# Mutations in an antibody Fv designed against glutathione S-transferase

The target was a glutathione S-transferase from the BOP clade.

Target sequence: MSSSSTSGSAEPAAAVRVLGSWTSPFVMRVVVALKLKGVEEYELLQETRGKKSELLLRSNPVHKKIPVLLHHGKPLAESLIIVEYIDEVWPASDGAPAILPRDPYCRAVERFWAQYIDDKFPRGTRVLRGTVAGEEPWLKCPPL

Starting Fv, numbered sequentially along each chain: VH: QVQLQESGAEVMKPGASVKISCKATGYISNNLVIEWMKQRPGGGLEYIGEISVNSGYAYYNEKFKGKATFTADTSSNTAYMQLSSLTSEDSAVYYCARLVNQRYYWGQGTTLTVSS VL: DIELTQSPATLSVTPGDSVSLSCRASQSVGNTLHWYQQKSHEPPRLLIKYANQLESGIPSRFSGSGSGTDFTLSINSVETEDFGMYFCGQRLAAPRTFGGGTKLEIK

Predicted starting complex, target first:
Amino acid sequence: MSSSSTSGSAEPAAAVRVLGSWTSPFVMRVVVALKLKGVEEYELLQETRGKKSELLLRSNPVHKKIPVLLHHGKPLAESLIIVEYIDEVWPASDGAPAILPRDPYCRAVERFWAQYIDDKFPRGTRVLRGTVAGEEPWLKCPPL
Amino acid sequence: QVQLQESGAEVMKPGASVKISCKATGYISNNLVIEWMKQRPGGGLEYIGEISVNSGYAYYNEKFKGKATFTADTSSNTAYMQLSSLTSEDSAVYYCARLVNQRYYWGQGTTLTVSS
Amino acid sequence: DIELTQSPATLSVTPGDSVSLSCRASQSVGNTLHWYQQKSHEPPRLLIKYANQLESGIPSRFSGSGSGTDFTLSINSVETEDFGMYFCGQRLAAPRTFGGGTKLEIK
Repeated sequence: MSSSSTSGSAEPAAAVRVLGSWTSPFVMRVVVALKLKGVEEYELLQETRGKKSELLLRSNPVHKKIPVLLHHGKPLAESLIIVEYIDEVWPASDGAPAILPRDPYCRAVERFWAQYIDDKFPRGTRVLRGTVAGEEPWLKCPPL
Repeated sequence: QVQLQESGAEVMKPGASVKISCKATGYISNNLVIEWMKQRPGGGLEYIGEISVNSGYAYYNEKFKGKATFTADTSSNTAYMQLSSLTSEDSAVYYCARLVNQRYYWGQGTTLTVSS
Repeated sequence: DIELTQSPATLSVTPGDSVSLSCRASQSVGNTLHWYQQKSHEPPRLLIKYANQLESGIPSRFSGSGSGTDFTLSINSVETEDFGMYFCGQRLAAPRTFGGGTKLEIK
């Protein structure tokens, strides 16, 4: 067998694939983003706890974590980065709503709070943005 | 209801070209992807490749490069596969397929017979 | 390419028998192995996805097991409607590939 015959690590380039688990809130963030964009022709590749697939390890070798989006055979990791990518690839003009605001400042503010929530709340727990008990966001995007 | 409708059976001479269509109806997503498979009589399935109807982006199995060419018409949600320089080895049933909500849907198949 | 080898090529049984069909991959596909049924003059029908997840509408007499390179499709108490061809397929690596099939036929 030649080494070239094992180069099938990239999946068919037209397909959208997500490495994930239905129990992961970060994976569900990606799935919800895809659904909001009407991108429902994708494959969710199930990862099992404690045994990471070879595809996962190749696709996210730095953190070795799900979710990973495979688009045109190219991997992208980190759920918030993936959501931004989805928002850019399928913009609102394609009949789907925008996920992030267009204004650069408002966009940055939303990203700040999304990261804050992820940093302050452990994996496996879902928390609504800006709903941390007793806190009022000091950094706000003014109404347009 | 997700459905895929393929064009009708074809009888062709060696050396000719043929174009098979696959029209998606029912649920249409913003990233319609049509996969193509070949099945020779009594044989297993071979994956030919796939095309994104919305972008025109196509992937081909190396075995079929030069044989198959994919095109698409976004306005009619239809994918096309052209098979060129036909030989008896191309006689087969050709299926299109889609993956929607983790479920796999197949067209009814297009039978191609190549004989002199 | 990931080669899928199915065995046996033909399995002759009497309705009511229980059977197992094998699919072996040339390299690990994790759990990304699917089973299809195909009756004469019909497109394939998905039976089992991700090695062991029964597709909606498929009878519970069908089950799947295995991971990595060795996979099994089991049919408990074969019914007359179950005769036909069975294929395994993988989607982990491009190009996606299929096994050569197992024909389930009446003895």

All structures and outcomes below were computed, and binding was never measured.

## VH Glu50Ile

Predicted binding was unchanged by VH Glu50Ile, and the starting design remained the parent sequence. Isoleucine kept this CDR-H2 position against target Ala14 but could not reproduce glutamate's hydrogen bond to the target Ala15 backbone, suggesting that the bond was dispensable.

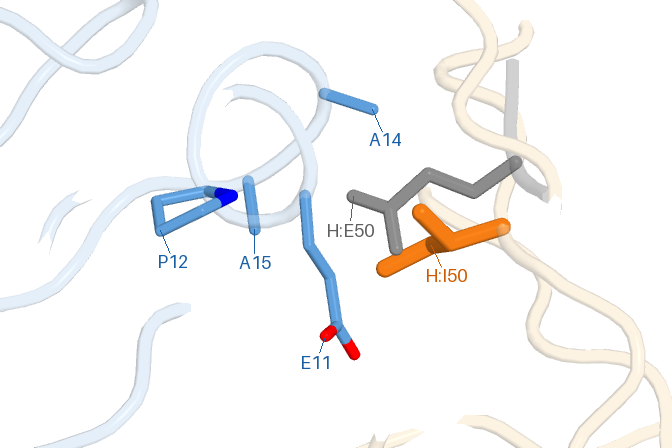
VH Glu50Ile near target Ala14 and Ala15, with the old side chain gray, the new one orange and target residues blue. Each close-up shows one of several predicted models, with close polar atoms joined by dashes; the text follows the consensus of the predictions, so the two can differ.

## VH Tyr59His + Arg98Val

VH Tyr59His + Arg98Val ranked far lower and was discarded. In the parent sequence, VH Tyr59 lay against target Pro12 and Ala13, while VH Arg98 in CDR-H3 formed a salt bridge with target Glu41. The variant could not be placed reliably, and either mutation might have been responsible.

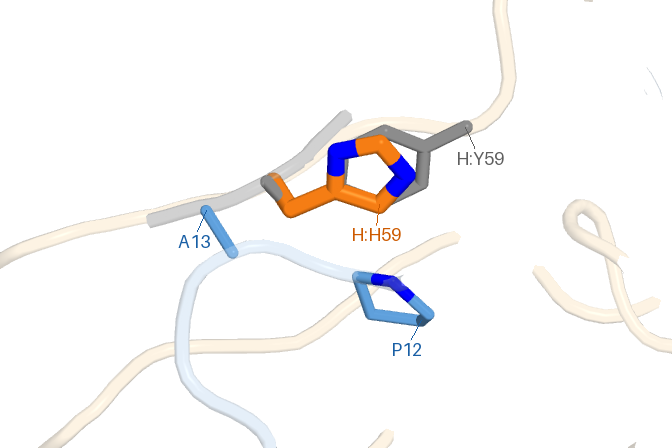
VH Tyr59His beside target Pro12 and Ala13.

## VH Arg98Tyr

With VH Arg98Tyr alone, the modelled interaction became much weaker, and the mutation was rejected. No dependable binding mode emerged. Tyrosine is uncharged, so losing the salt bridge to target Glu41 was the likely cause.

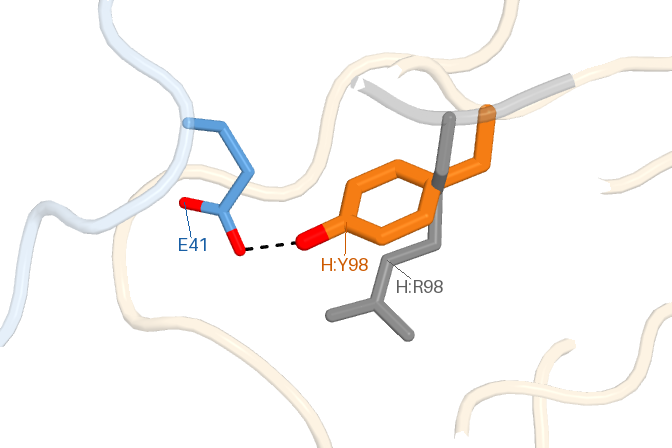
VH Arg98Tyr and target Glu41.

## VH Ser29Tyr

VH Ser29Tyr was predicted to be deleterious and was dropped. The CDR-H1 serine had nestled against target Glu41 and hydrogen-bonded to it. The variant's position was uncertain, but an aromatic ring may have been too bulky for this close approach.

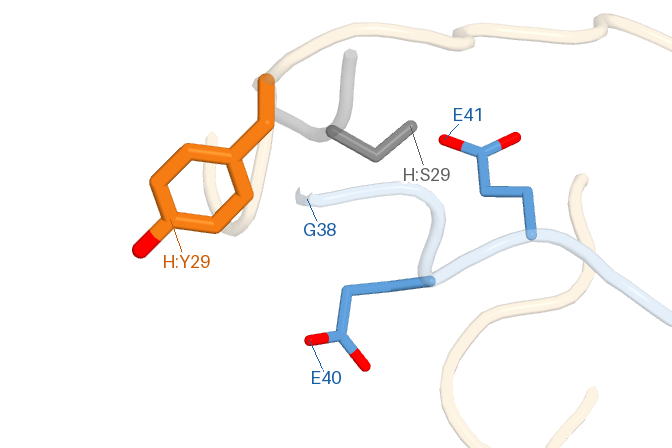
VH Ser29Tyr near target Gly38, Glu40 and Glu41.

## VH Ile51Thr + VL Tyr50Asp

VH Ile51Thr + VL Tyr50Asp ranked level with the parent sequence, which was retained. Either residue at VH 51 only grazed target Ala14. VL Tyr50 had contacted target Leu45 and bonded to the Leu44 backbone, whereas the shorter aspartate scarcely reached target Gln46. VH Tyr27 and Asn31 lost hydrogen bonds, perhaps offset by a new one between VH Asn101 and target Lys35.

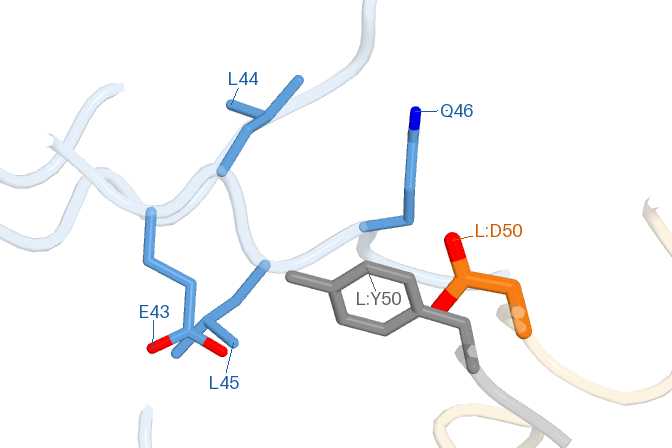
VL Tyr50Asp alongside target Glu43, Leu44, Leu45 and Gln46.

## VH Asn31Val + Tyr59Trp + Arg98Asn + Gln102Met

Predicted binding was greatly reduced by VH Asn31Val + Tyr59Trp + Arg98Asn + Gln102Met, and none was kept. The mutations removed side chains that had bonded to the target backbone, VH Asn31 at Glu41 and VH Gln102 at Tyr42 and Leu44, and enlarged the ring beside target Pro12. No reliable complex was obtained. Losing VH Arg98 might have sufficed, although the others could have contributed.

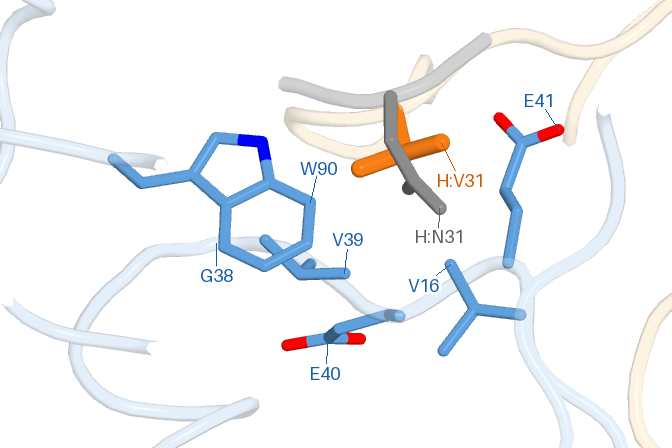
VH Asn31Val near target Val39, Glu40 and Glu41, with the variant superimposed on the parent's pose.

## VH Leu32Asn

The modelled interaction weakened with VH Leu32Asn, which was set aside. Neither side chain did more than brush target Glu41, but neighbouring VH Asn31 lost its hold on that residue, and VH Tyr59 left target Ala13. The leucine may have supported the shape of CDR-H1.

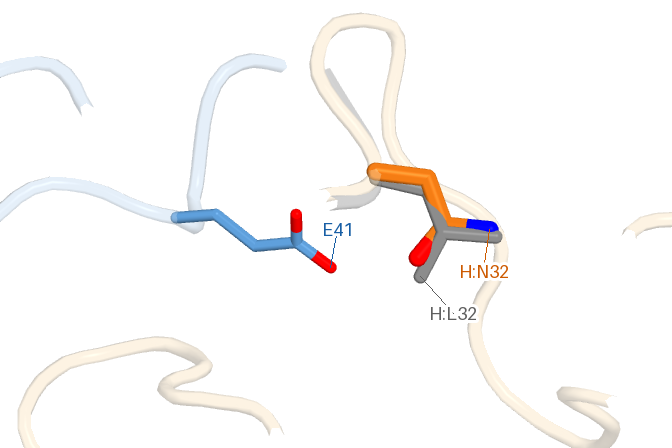
VH Leu32Asn and target Glu41.

## VL Ala94Gly

VL Ala94Gly ranked higher and entered the parent sequence. This CDR-L3 position kept its backbone hydrogen bond to target Glu11 while giving up its packing there. VH Tyr59 now met target Glu11, and VL Arg96 met target Pro12, so removing the methyl group may have let this target loop settle closer.

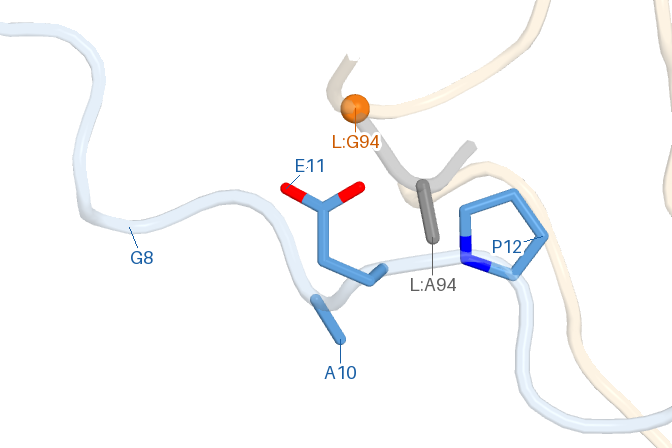
VL Ala94Gly beside target Ala10, Glu11 and Pro12.

## VH Ser52Ala + Ala58Thr

Predicted binding improved with VH Ser52Ala + Ala58Thr, and both were carried forward. VH Ala52 sat against target Ala14, which serine had only skimmed, plausibly a better nonpolar match. VH Thr58 came marginally within reach of target Ala13 and Ala14. VH Asn31 gained a hydrogen bond to the target Glu40 backbone, while VH Tyr57 lost one at target His72. The mutations' separate contributions were unresolved.

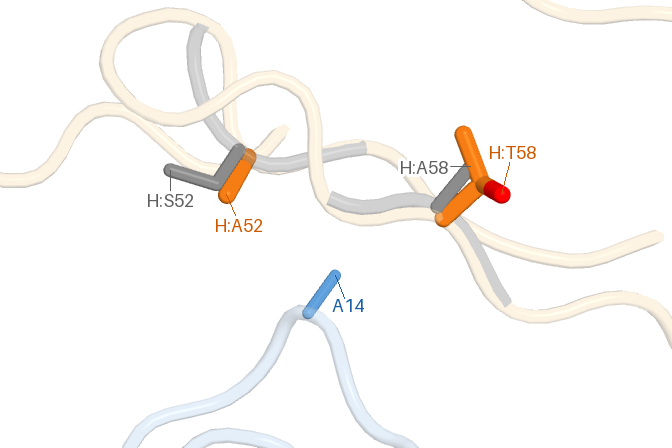
VH Ser52Ala + Ala58Thr near target Ala14.

## VH Val100Leu

VH Val100Leu was predicted to be neutral and was not adopted. The longer CDR-H3 side chain reached target Glu40 as well as Glu41, and VH Val33 met target Ala15, but the added packing apparently counted for little.

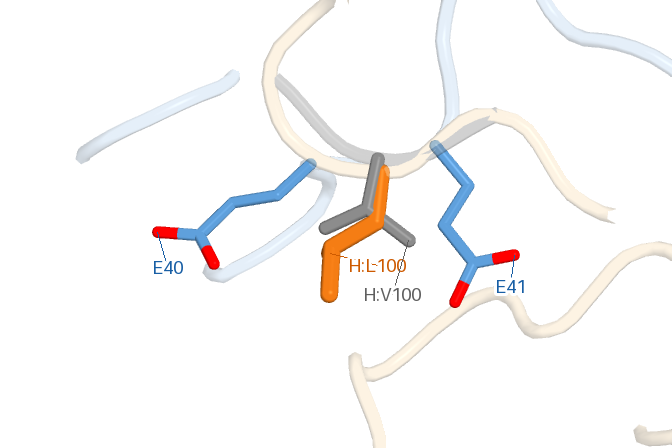
VH Val100Leu against target Glu40 and Glu41.

## VH Ile51Lys

VH Ile51Lys made the modelled interaction far weaker and was rejected. No trustworthy complex formed, which isoleucine's faint contact with target Ala14 did not explain. Since threonine had been tolerated in an earlier pair, a long, charged side chain may have disturbed the packing beneath CDR-H2.

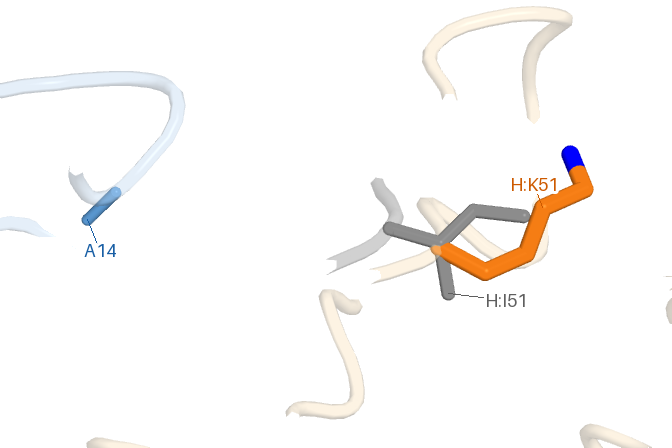
VH Ile51Lys and target Ala14.

## VH Ser55Asp

The modelled interaction grew stronger with VH Ser55Asp, which joined the parent sequence. Serine had hardly reached target His72, whereas aspartate hydrogen-bonded to it. A carboxylate is a good partner for histidine, and this bond probably accounted for the gain.

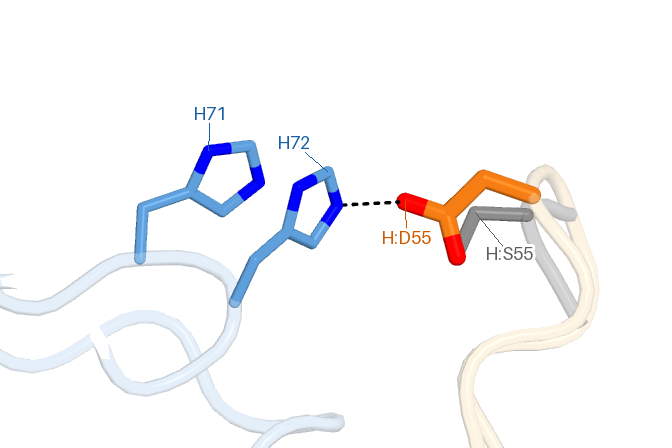
VH Ser55Asp near target His71 and His72.

## VL Ala93Glu

VL Ala93Glu left predicted binding unchanged, so the parent sequence stood. Alanine had made only glancing contact with target Glu11 and Arg17. Glutamate reached a target helix, lying against Leu55 and forming a salt bridge with Arg58. However, VL Gly94 lost its backbone bond to target Glu11, possibly cancelling the benefit.

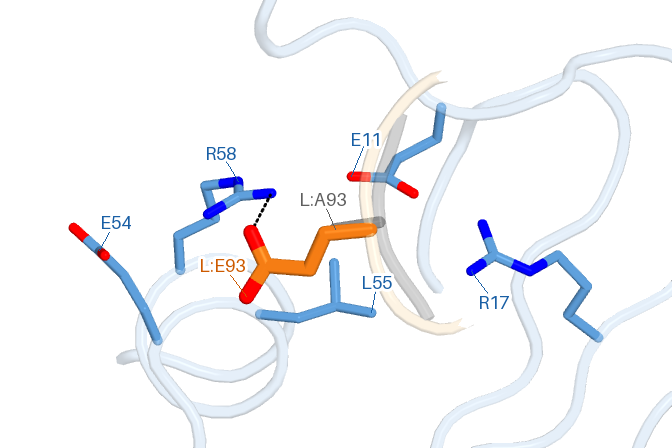
VL Ala93Glu with target Glu11, Arg17, Leu55 and Arg58.

## VL Arg96Tyr

VL Arg96Tyr ranked about the same as the parent sequence and did not replace it. Tyrosine preserved the contact with target Pro12 and removed a positive charge near target Arg17, but forfeited a salt bridge to target Glu43. These effects may have balanced. The bond between VL Gly94 and target Glu11 again disappeared.

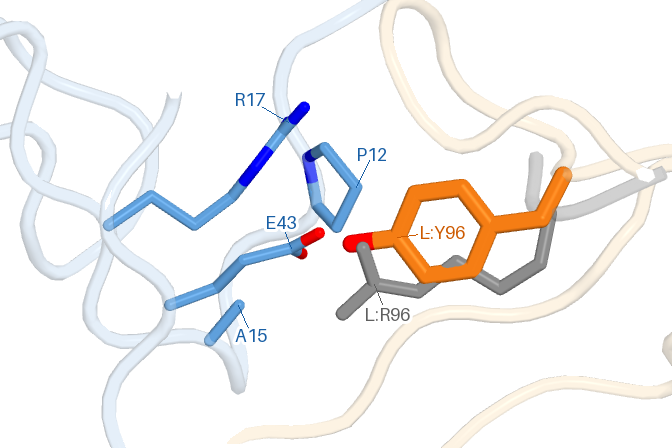
VL Arg96Tyr among target Pro12, Ala15, Arg17 and Glu43.

## VH Asn30Trp + Tyr57Arg + VL Arg91Thr + Arg96Glu

VH Asn30Trp + Tyr57Arg + VL Arg91Thr + Arg96Glu was predicted to be strongly deleterious and was discarded. The Fv bound differently in the model: VH Trp30 lay on target Leu45 and Leu55, VH Arg57 paired with target Glu47, and VL Glu96 with target Arg49. The new contacts apparently could not replace those of VH Asn30 with target Lys37 and Gly38, or the VL arginines' salt bridges to target Glu43. No single mutation could be blamed.

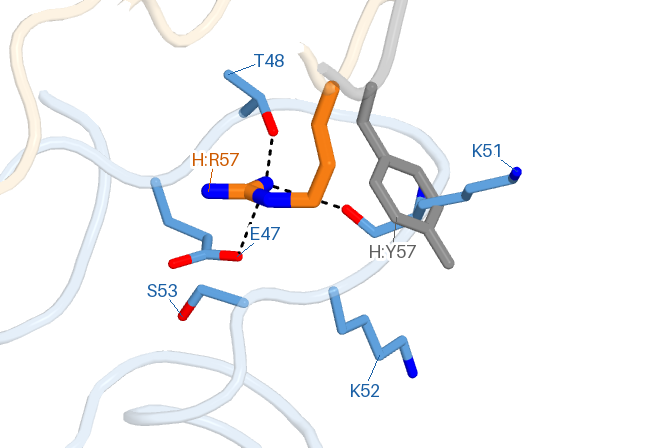
VH Tyr57Arg near target Glu47, Thr48 and Lys51, with the parent superimposed on the new pose.

## VH Gln102Lys

Predicted binding was reduced by VH Gln102Lys, which was not retained. Glutamine had touched target Trp22 and hydrogen-bonded to the backbone of target Tyr42 and Leu44. Lysine found no stable partner, and adjacent VH Asn101 lost side-chain bonds to target Lys35 and Glu40. An amide, able both to donate and to accept hydrogen bonds, seemed better suited to this exposed backbone.

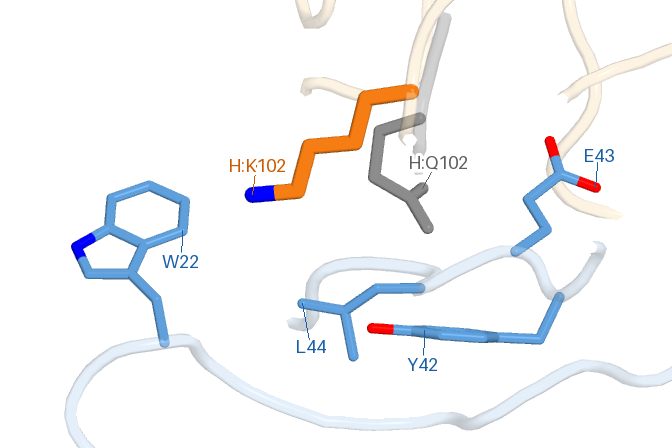
VH Gln102Lys near target Trp22, Tyr42 and Leu44.

## VH Asn101Lys + VL Thr32Asn + Ala93Glu + Arg96Tyr

VH Asn101Lys + VL Thr32Asn + Ala93Glu + Arg96Tyr ranked higher, and all were kept. VH Lys101 lost asparagine's side-chain hydrogen bonds but retained its backbone bond and packing with target Glu40. In CDR-L1, VL Asn32 bonded to the backbone of target Gln46, which threonine had only grazed. VL Glu93 paired with target Arg58, VL Tyr96 rested on target Pro12, and VL Gly94 switched its backbone bond from target Glu11 to Ala10. Because VL Ala93Glu and Arg96Tyr had each been neutral alone, the gain presumably involved the other mutations or the combination.

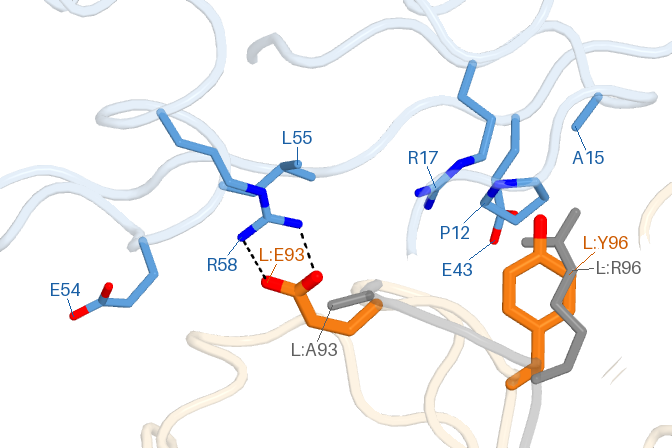
VL Arg96Tyr + Ala93Glu with target Pro12, Arg17, Glu43, Leu55 and Arg58.

## The final design and the target's preferences

This last variant was the best overall, ranking far above the start with a confidently modelled interface. It carried VH Ser52Ala + Ser55Asp + Ala58Thr + Asn101Lys and VL Thr32Asn + Ala93Glu + Ala94Gly + Arg96Tyr.

Final Fv: VH: QVQLQESGAEVMKPGASVKISCKATGYISNNLVIEWMKQRPGGGLEYIGEIAVNDGYTYYNEKFKGKATFTADTSSNTAYMQLSSLTSEDSAVYYCARLVKQRYYWGQGTTLTVSS VL: DIELTQSPATLSVTPGDSVSLSCRASQSVGNNLHWYQQKSHEPPRLLIKYANQLESGIPSRFSGSGSGTDFTLSINSVETEDFGMYFCGQRLEGPYTFGGGTKLEIK

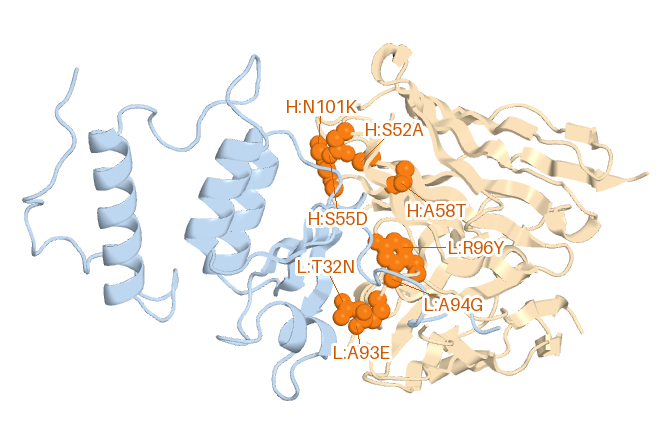
The final complex, with the target pale blue, the Fv pale orange and side chains that differ from the start as orange spheres.

The predictions favored a binder built around the target's acidic stretch from Glu40 to Glu43. Arginine at VH 98 paired with target Glu41, and every variant lacking it ranked far lower. Small serine at VH 29 and glutamine at VH 102, which bonded to the target backbone, each outperformed their replacement. VH Asn30, VH Asn31 and VL Arg91 also carried the interface, although they were never mutated singly.

Along target Ala10 to Ala14, the models favored glycine at VL 94 and alanine at VH 52 together with threonine at VH 58, while target His72 favored aspartate at VH 55. Lysine at VH 101, asparagine at VL 32, glutamate at VL 93 and tyrosine at VL 96 were supported only as a set.

The predictions argued against losing the charge at VH 98, adding aromatic bulk at VH 29 or placing lysine at VH 102. They also disfavored asparagine at VH 32 and lysine at VH 51, positions that hardly met the target but may have held the binding loops in shape.